# Editing an antibody Fv against UPF0248 protein ENV36_06610

The surface covered by this antibody Fv is a patch of strands and loops on UPF0248 protein ENV36_06610, from a Candidatus Bathyarchaeota archaeon. It mixes basic side chains, nonpolar groups and exposed backbone. Every complex described here is a computer model, and every outcome is a prediction rather than a measurement.

Target sequence: MYLLKVKCFDFKMHPLKNILNKLFWGGKEKPEDYKIVYIHRGAPGNLKSLNASCITKIGKSWFSFKDNEEEKIIPFHRVTLIVNLKTGEYLWRKL

Starting Fv: VH: QVQLQQWGAGLLKPSETLSLTCAVYGGSFSGHYYSWIRQPPGKGLEWIGEIKDSGSTNYNPSLKSRVTMSVDTSKNQFSLKVSSVTAADTAVYFCARDFPGGLGPKVWGKGTTVTVSS VL: QSVLTQPPSASGTPGQRVSISCSGSSSAIRLDLVWWYQQLPGTAPKLLIFHANKRPSGVPDRFSGSKSGTSASLAISGLRSEDEADYYCAALGAGGKTPVFGTGTKVTVL

Predicted structure:
């Protein structure tokens, strides 16, 4: 569900919430075609990735995913990239 | 098929400002990132930075203090300035259009040779 | 800055297979975020491979890419004289924000 287009102070959701909702509910995209890269301390180079099809819930400023049998939560501010695995096109990029 | 055409002054004196422009043809300018890459004679490629059609920039940290990029969306153009040039800035400069929404040069201009005399 | 190391040169005769490695401290290779470029003499680079092993339209299938851990590889099968060029890998540098090019490999066809 998307917010109405209104110019308000802090009315808007984090951009990633809308992007992820469109990815799952927009009907034109396949989540399995997308890689999400995020900051994870302890990983080589402090980066990890997951396939977007692994997402189980999308919150206000976070998402959850299943890693094997464990549920993990990633805050949106740790996400660096969302990229299409077939085309190389970037759906989102943190600067 | 997107094409890039680039131009600018090719011979500079030390301390001058390098200024190059790149125009985008055969495709949409909006929604894309654009980059500049340089190649000193006989050496490898060095990424200088990128600019989004909105004007947001991301620069190579080693060059950031001297680099300014800009867009002119009415002309489908983007530009590079490098201030206070020295002989180390002698290179072929390429403009590029990145993959949609982000990183990685996808389509390249033909290059502009810039020589900084001593 | 991050460095992506490539061999300075590689050579082969027509019809042979030549492979070029690309390695470094960048975790982007482990995540398949690697590009390969061909630069023919006197020309601009051209994209050959994206995401470690994907070919854009118009690139012959004798160019292929792969990766293993933190190392990526470009292979040229059925080597032709027109393949004599410089080849560069590229990947995201430290922090995942800026691309870095490899040191470059000159391929010579004997």
């Amino acid at each position: 569900m998307y917010l109405l287009k209104v110019k308000c102070f802090d009315f808007k959701m984090h951009p990633l919430k809308n992007i992820l909702n469109k990815l799952f509910w927009g009907g034109k995209e396949k989540p399995e075609d997308y890689k999400i890269v995020y900051i994870h301390r302890g990983a080589p180079g402090n980066l990890k990735s997951l396939n977007a099809s692994c997402i189980t819930k999308i919150g206000k400023s976070w998402f959850s995913f299943k890693d094997n049998e464990e549920e993990k939560i990633i805050p949106f501010h740790r996400v660096t990239l969302i990229v299409n695995l077939k085309t190389g096109e970037y759906l989102w990029r943190k600067l | 098929q997107v094409q890039l055409q680039q131009w600018g002054a090719g011979l500079l004196k030390p301390s001058e400002t390098l200024s190059l422009t790149c125009a985008v043809y055969g495709g949409s300018f909006s929604g894309h990132y654009y980059s500049w890459i340089r190649q000193p004679p006989g050496k490898g490629l060095e990424w200088i930075g990128e600019i989004k059609d909105s004007g947001s920039t991301n620069y190579n940290p080693s060059l950031k203090s001297r680099v300014t990029m800009s867009v002119d969306t009415s002309k489908n153009q983007f530009s590079l300035k490098v201030s206070s040039v020295t002989a180390a800035d002698t290179a072929v400069y390429f403009c590029a259009r990145d993959f949609p929404g982000g990183l990685g040069p996808k389509v390249w201009g033909k290059g502009t040779t810039v020589t900084v005399s001593s | 800055q991050s460095v992506l190391t490539q061999p300075p040169s590689a050579s082969g005769t027509p019809g042979q297979r030549v492979s070029i490695s690309c390695s470094g401290s960048s975790s982007a290779i482990r995540l398949d975020l690697v590009w390969w470029y061909q630069q023919l003499p006197g020309t601009a680079p051209k994209l050959l491979i994206f995401h470690a092993n994907k070919r854009p339209s118009g690139v012959p299938d004798r160019f292929s890419g792969s990766k293993s851990g933190t190392s990526a590889s470009l292979a040229i099968s059925g080597l032709r004289s027109e393949d004599e060029a410089d080849y560069y890998c590229a990947a995201l540098g430290a922090g995942g924000k800026t691309p870095v090019f490899g040191t470059g490999t000159k391929v010579t066809v004997l």

Numbering is sequential along each chain and follows no antibody scheme. Binder residues are marked heavy or light. At the start, the heavy chain meets the target between G88 and L95, while the light chain covers target K35 and parts of the stretches P44 to K48 and V83 to G88. Each design is built on, and compared with, the best so far, called the reference.

## Heavy L103N

Heavy L103, in CDR-H3, lies against target Y90 and R93, and its backbone hydrogen-bonds to Y90. Replacing it with asparagine is predicted to be very harmful. The Fv can no longer be placed reliably on the target. A polar amide is probably a poor partner for the tyrosine ring and the hydrocarbon stem of the arginine.

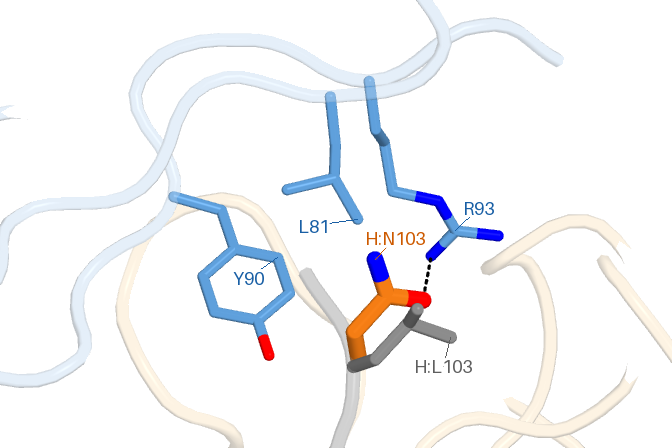
Heavy L103N with target L81, Y90 and R93, showing the old side chain in gray, the new one in orange and target residues in blue. Dashes in these pictures mark polar contacts in a single prediction; only those that persist from model to model count as bonds in the text.

## Light K54R

Light K54, in CDR-L2, only grazes target L85. Arginine here is predicted to boost binding, and this design becomes the reference. The new side chain rests against target K86, and light L31 adds a contact with target S49. Since the charge is unchanged, the benefit may come from arginine's longer reach and broad, flat tip.

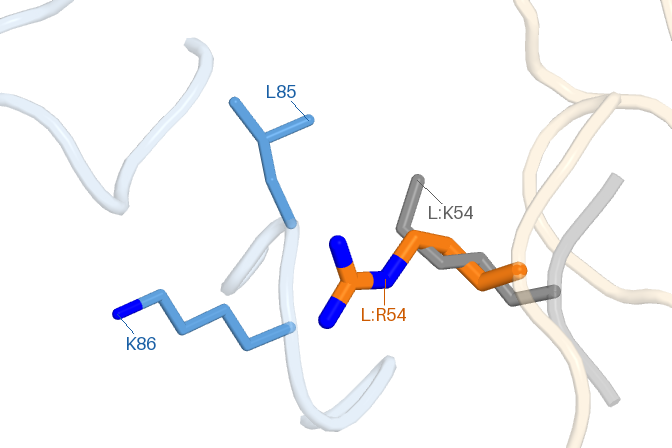
Light K54R with target L85 and K86.

## Light S27I

In CDR-L1, light S27 sits just within reach of target P44, G45 and L47. With isoleucine, the modelled interaction gets much weaker. The new residue contacts target L47, and other contacts form elsewhere, but hydrogen bonds are lost from heavy L103 to target Y90 and from light K97 to target L95. A branched nonpolar group at this edge may shift the whole Fv.

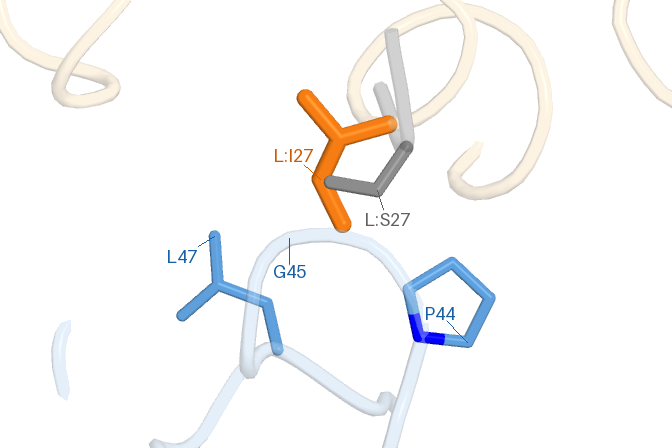
Light S27I with target P44, G45 and L47.

## Heavy G102S

Heavy G102, in CDR-H3, brushes target Y90 and R93. The serine design is expected to be a far weaker binder, and its position on the target is uncertain. Glycine needs little room and adopts backbone angles that other residues resist, and the loop may depend on either property.

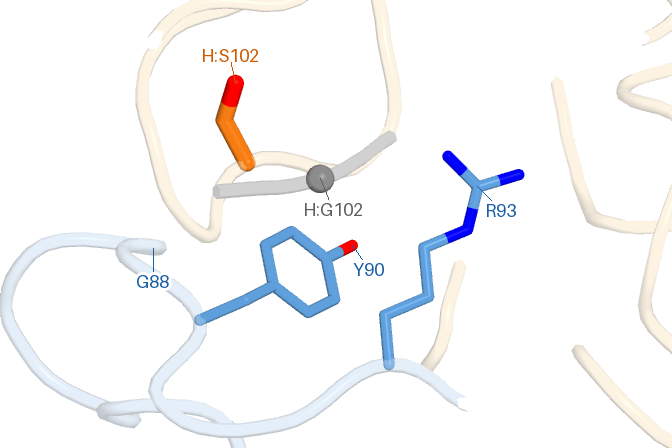
Heavy G102S laid onto the earlier design's pose, with target G88, Y90 and R93.

## Light S27R

This edit puts arginine at light S27, which has only marginal contact with target P44, G45 and L47. It is predicted to diminish binding. The arginine lies along target G45 and N46 and hydrogen-bonds to the G45 backbone, while light K97 gains contact with target L95. These added contacts do not explain the decline.

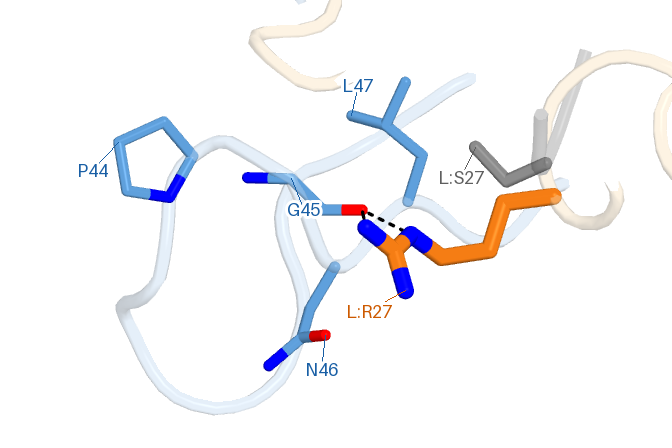
Light S27R with target P44, G45, N46 and L47.

## Light D32E

Light D32, in CDR-L1, forms a salt bridge with target K35. Lengthening it to glutamate is predicted to be neutral, so the reference keeps aspartate. The glutamate hardly reaches target K35, and heavy L103 loses its hydrogen bond to target Y90. A new bond from light R30 to the backbone of target P44 may offset the losses.

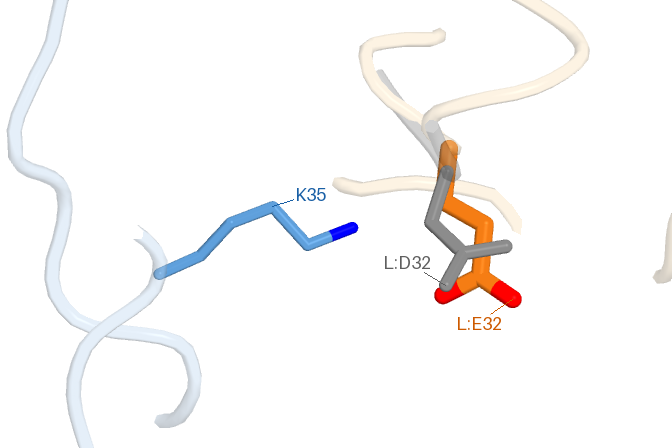
Light D32E with target K35.

## Heavy G102E

Glutamate replaces heavy G102, the glycine that skims target Y90 and R93. The edit is predicted to be strongly deleterious. Its negative charge lands near target E89, and although heavy Y33 and E50 gain contacts, heavy P100 loses its hold on target E89 and Y90. Repulsion may contribute, but uncharged serine also fares badly, which suggests that losing glycine is itself costly.

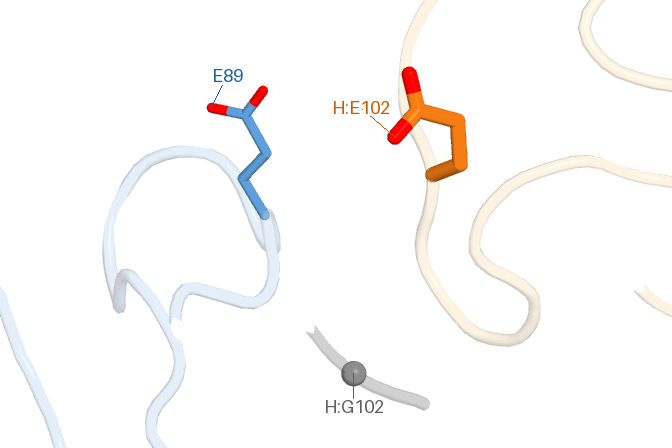
Heavy G102E with target E89, the old binder laid onto the new pose.

## Heavy K106Y

Heavy K106, late in CDR-H3, has no lasting contact with the target. Changing it to tyrosine makes the modelled interaction much weaker. No dependable complex emerges, so contacts offer no explanation. The lysine might support the shape of the loop or the pairing of the two chains.

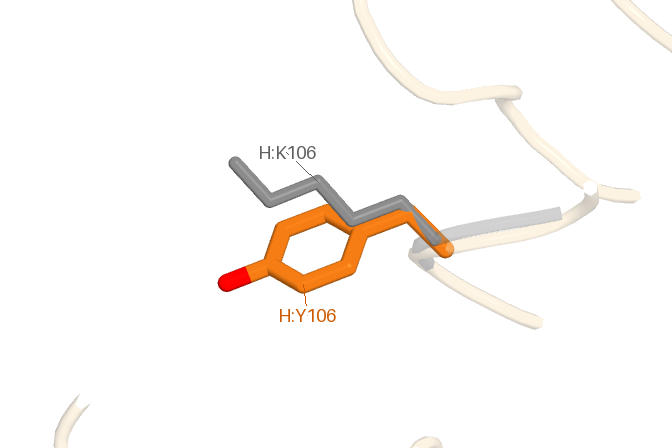
Heavy K106Y laid onto the earlier design's pose, with no target residue close enough to draw.

## Light R54L

Light R54 lies against target K86 in the reference. Leucine in its place is predicted to diminish binding sharply. The model gives no trustworthy arrangement of the partners. Leucine is shorter, uncharged and has no side-chain hydrogen-bond donor, so it probably cannot engage this target loop as a long basic residue can.

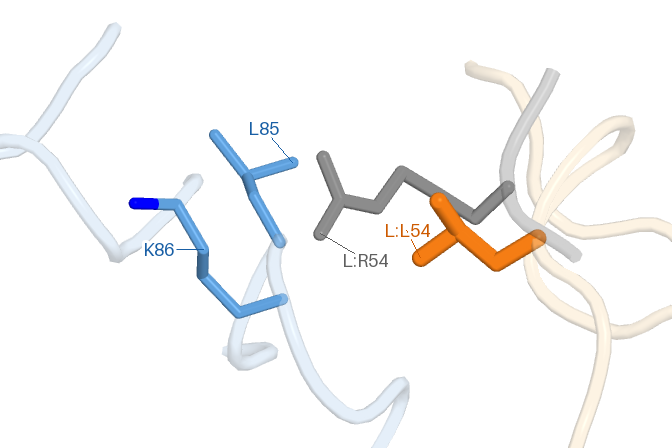
Light R54L with target L85 and K86.

## Light R54W

Here light R54, the neighbour of target K86, becomes tryptophan. This design is expected to be a much weaker binder, and how it would dock is unclear. Tryptophan offers a large, flat surface, so those features alone seem insufficient without a flexible stem or a positive charge.

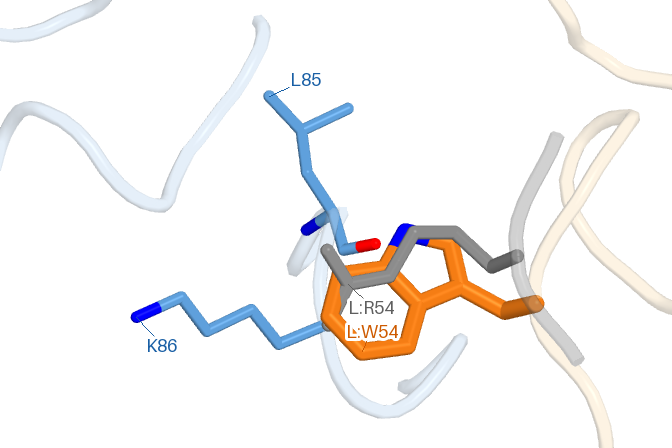
Light R54W with target L85 and K86.

## Heavy F99L

The ring of heavy F99, in CDR-H3, covers target T87 and G88. An edit to leucine is predicted to be very harmful. Leucine keeps no consistent contact with the target, and amid several shifts elsewhere, the bond from heavy L103 to target Y90 disappears. Target G88 leaves its backbone exposed, which likely suits a flat ring better than a shorter, branched side chain.

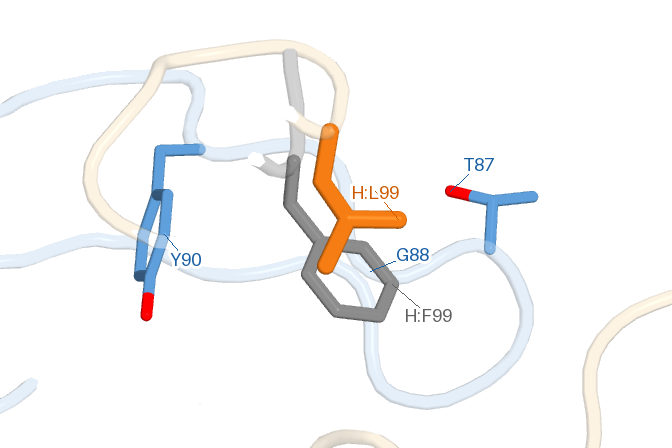
Heavy F99L with target T87, G88 and Y90.

## Light S27Q

Glutamine replaces light S27 at the fringe of target P44, G45 and L47. The edit is predicted to be harmless but brings no gain, and it is not kept. Glutamine settles against target P44 and G45, and light R30 bonds to the P44 backbone, while light L31 loses target S49. The position seems to tolerate neutral polar residues better than charged or nonpolar ones.

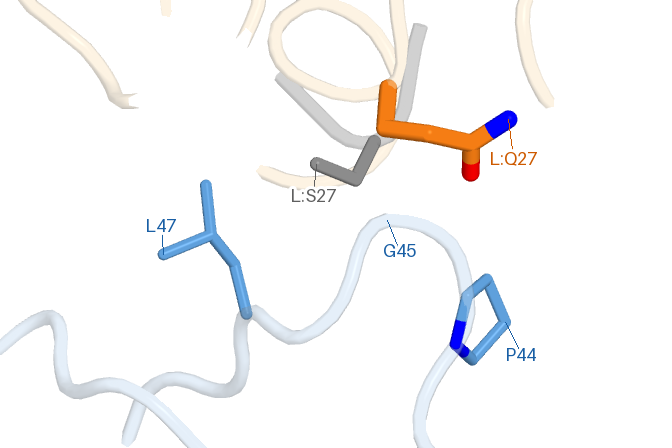
Light S27Q with target P44, G45 and L47.

## Light R54D

Aspartate reverses the charge of light R54, which touches target K86. The modelled interaction gets far weaker, with no well-defined binding geometry. An acid beside a lysine may look attractive, but proximity does not guarantee a salt bridge. Taken together, the variants here suggest a need for a long, positively charged side chain.

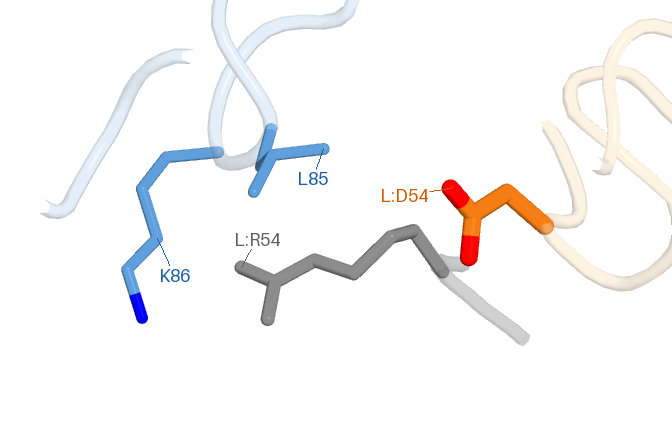
Light R54D with target L85 and K86.

## Light L31N

Light L31, in CDR-L1, rests on target L47, K48 and S49, and its backbone hydrogen-bonds to target K35. Asparagine is predicted to be beneficial, and it joins light R54 in the new reference.

The asparagine keeps those contacts and adds hydrogen bonds to the backbone of target L47 and S49 and to the S49 side chain. Nearby, light S27 bonds to the target L47 backbone and light L33 meets target L81. An amide can both donate and accept hydrogen bonds, so it probably satisfies polar groups on this strand that leucine only covers.

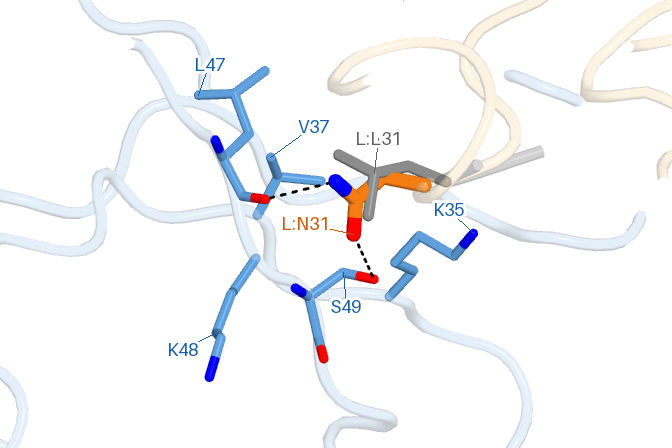
Light L31N with target K35, V37, L47, K48 and S49.

## Light G96L

Light G96, in CDR-L3, makes no persistent contact with the target. Leucine here is predicted to be strongly deleterious. It reaches target L47, T80 and L81, but light S27 and N31 lose their bonds to the L47 backbone, and heavy L103 loses its bond to target Y90. The added bulk appears to pry neighbouring loops out of position.

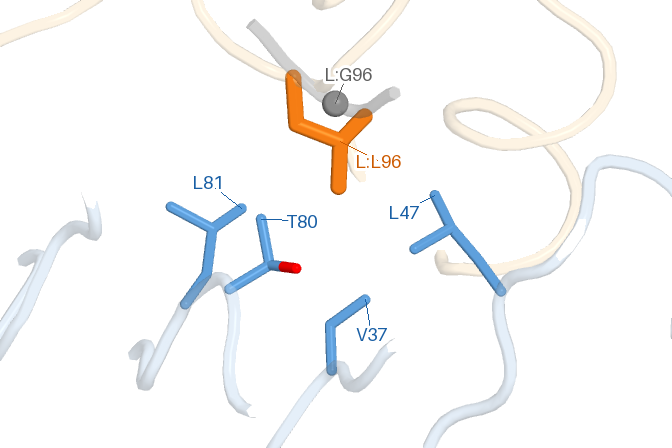
Light G96L with target V37, L47, T80 and L81.

## Heavy L103P

In the current reference, heavy L103 touches target L81, Y90 and R93, with a backbone hydrogen bond to Y90. The proline design is expected to be a stronger binder and becomes the reference.

Proline gives up target L81 but preserves the other interactions. Light L33 gains contact with target V37, and light G95 bonds backbone to backbone with target P44. Unlike asparagine, proline keeps this position nonpolar, and its ring may also hold CDR-H3 in a suitable shape.

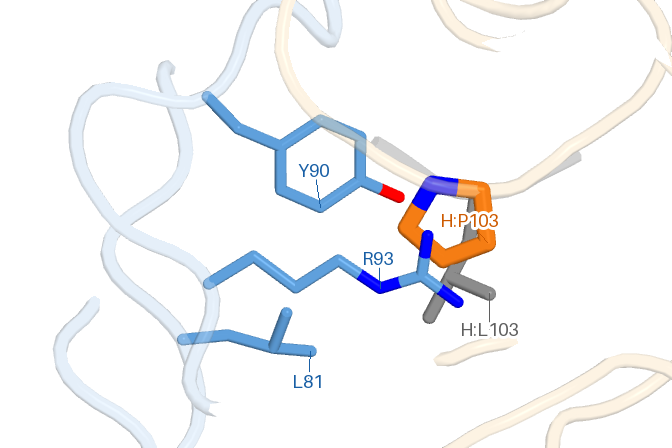
Heavy L103P with target L81, Y90 and R93.

## Light N31P

Light N31 lies along target L47 to S49 and hydrogen-bonds with target K35, L47 and S49. Proline at this position is predicted to diminish binding greatly. It holds no stable contact with the target, and light S27 loses its bonds to target G45 and L47. Proline lacks the side-chain amide and, unlike leucine, probably also bends CDR-L1 away from the strand.

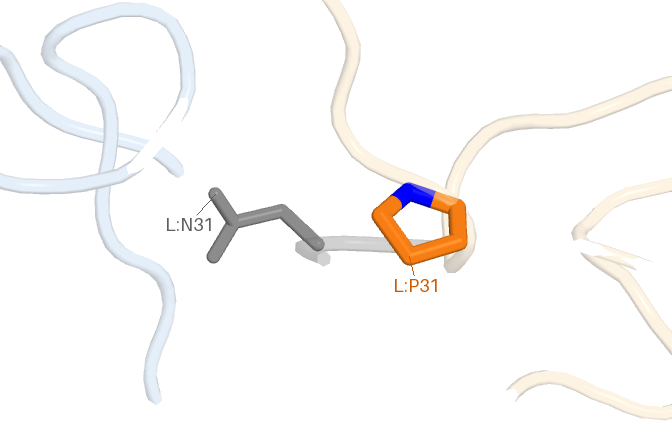
Light N31P, the old binder laid onto the new pose, with no target residue close enough to draw.

## The resulting design and what the target wants

The best design of the series carries light K54R, light L31N and heavy L103P. It is expected to be a far stronger binder than the starting Fv, and its interface is modelled with confidence.

Final Fv: VH: QVQLQQWGAGLLKPSETLSLTCAVYGGSFSGHYYSWIRQPPGKGLEWIGEIKDSGSTNYNPSLKSRVTMSVDTSKNQFSLKVSSVTAADTAVYFCARDFPGGPGPKVWGKGTTVTVSS VL: QSVLTQPPSASGTPGQRVSISCSGSSSAIRNDLVWWYQQLPGTAPKLLIFHANRRPSGVPDRFSGSKSGTSASLAISGLRSEDEADYYCAALGAGGKTPVFGTGTKVTVL

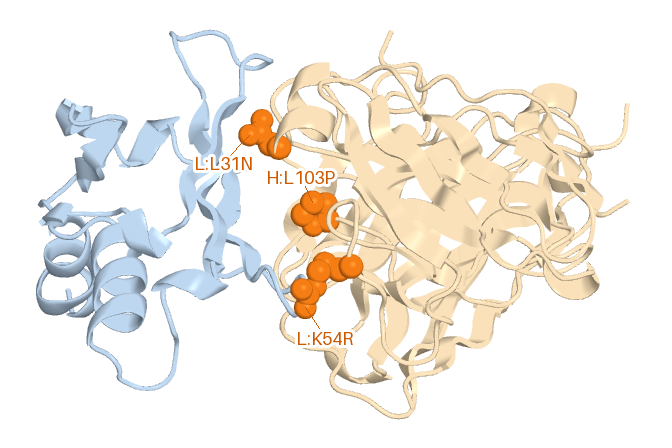
The whole final complex, with the target in pale blue, the binder in pale orange and side chains that differ from the start as orange spheres.

Along target T87 to R93, the predictions favor an aromatic ring at heavy 99, glycine at heavy 102 and a nonpolar residue, preferably proline, at heavy 103. They also favor lysine over tyrosine at heavy 106, despite its lack of contact. Heavy P100 pairs with the backbone of target Y90, heavy E50 forms a salt bridge with target R93, and light F50 covers target K86 to G88, though no edit tests these positions.

On the light chain, the predictions favor asparagine at 31 to hydrogen-bond with the target strand at L47 to S49, and arginine at 54, which in the final model touches target K86 and bonds to the L85 backbone. Light 32 accepts either acid, and light 27 accepts serine or glutamine.

The models disfavor nonpolar or acidic residues at light 54, proline at light 31, isoleucine or arginine at light 27 and bulk at light 96. Above all, they favor side chains that fit against the target's exposed backbone without disturbing the hydrogen bonds around them.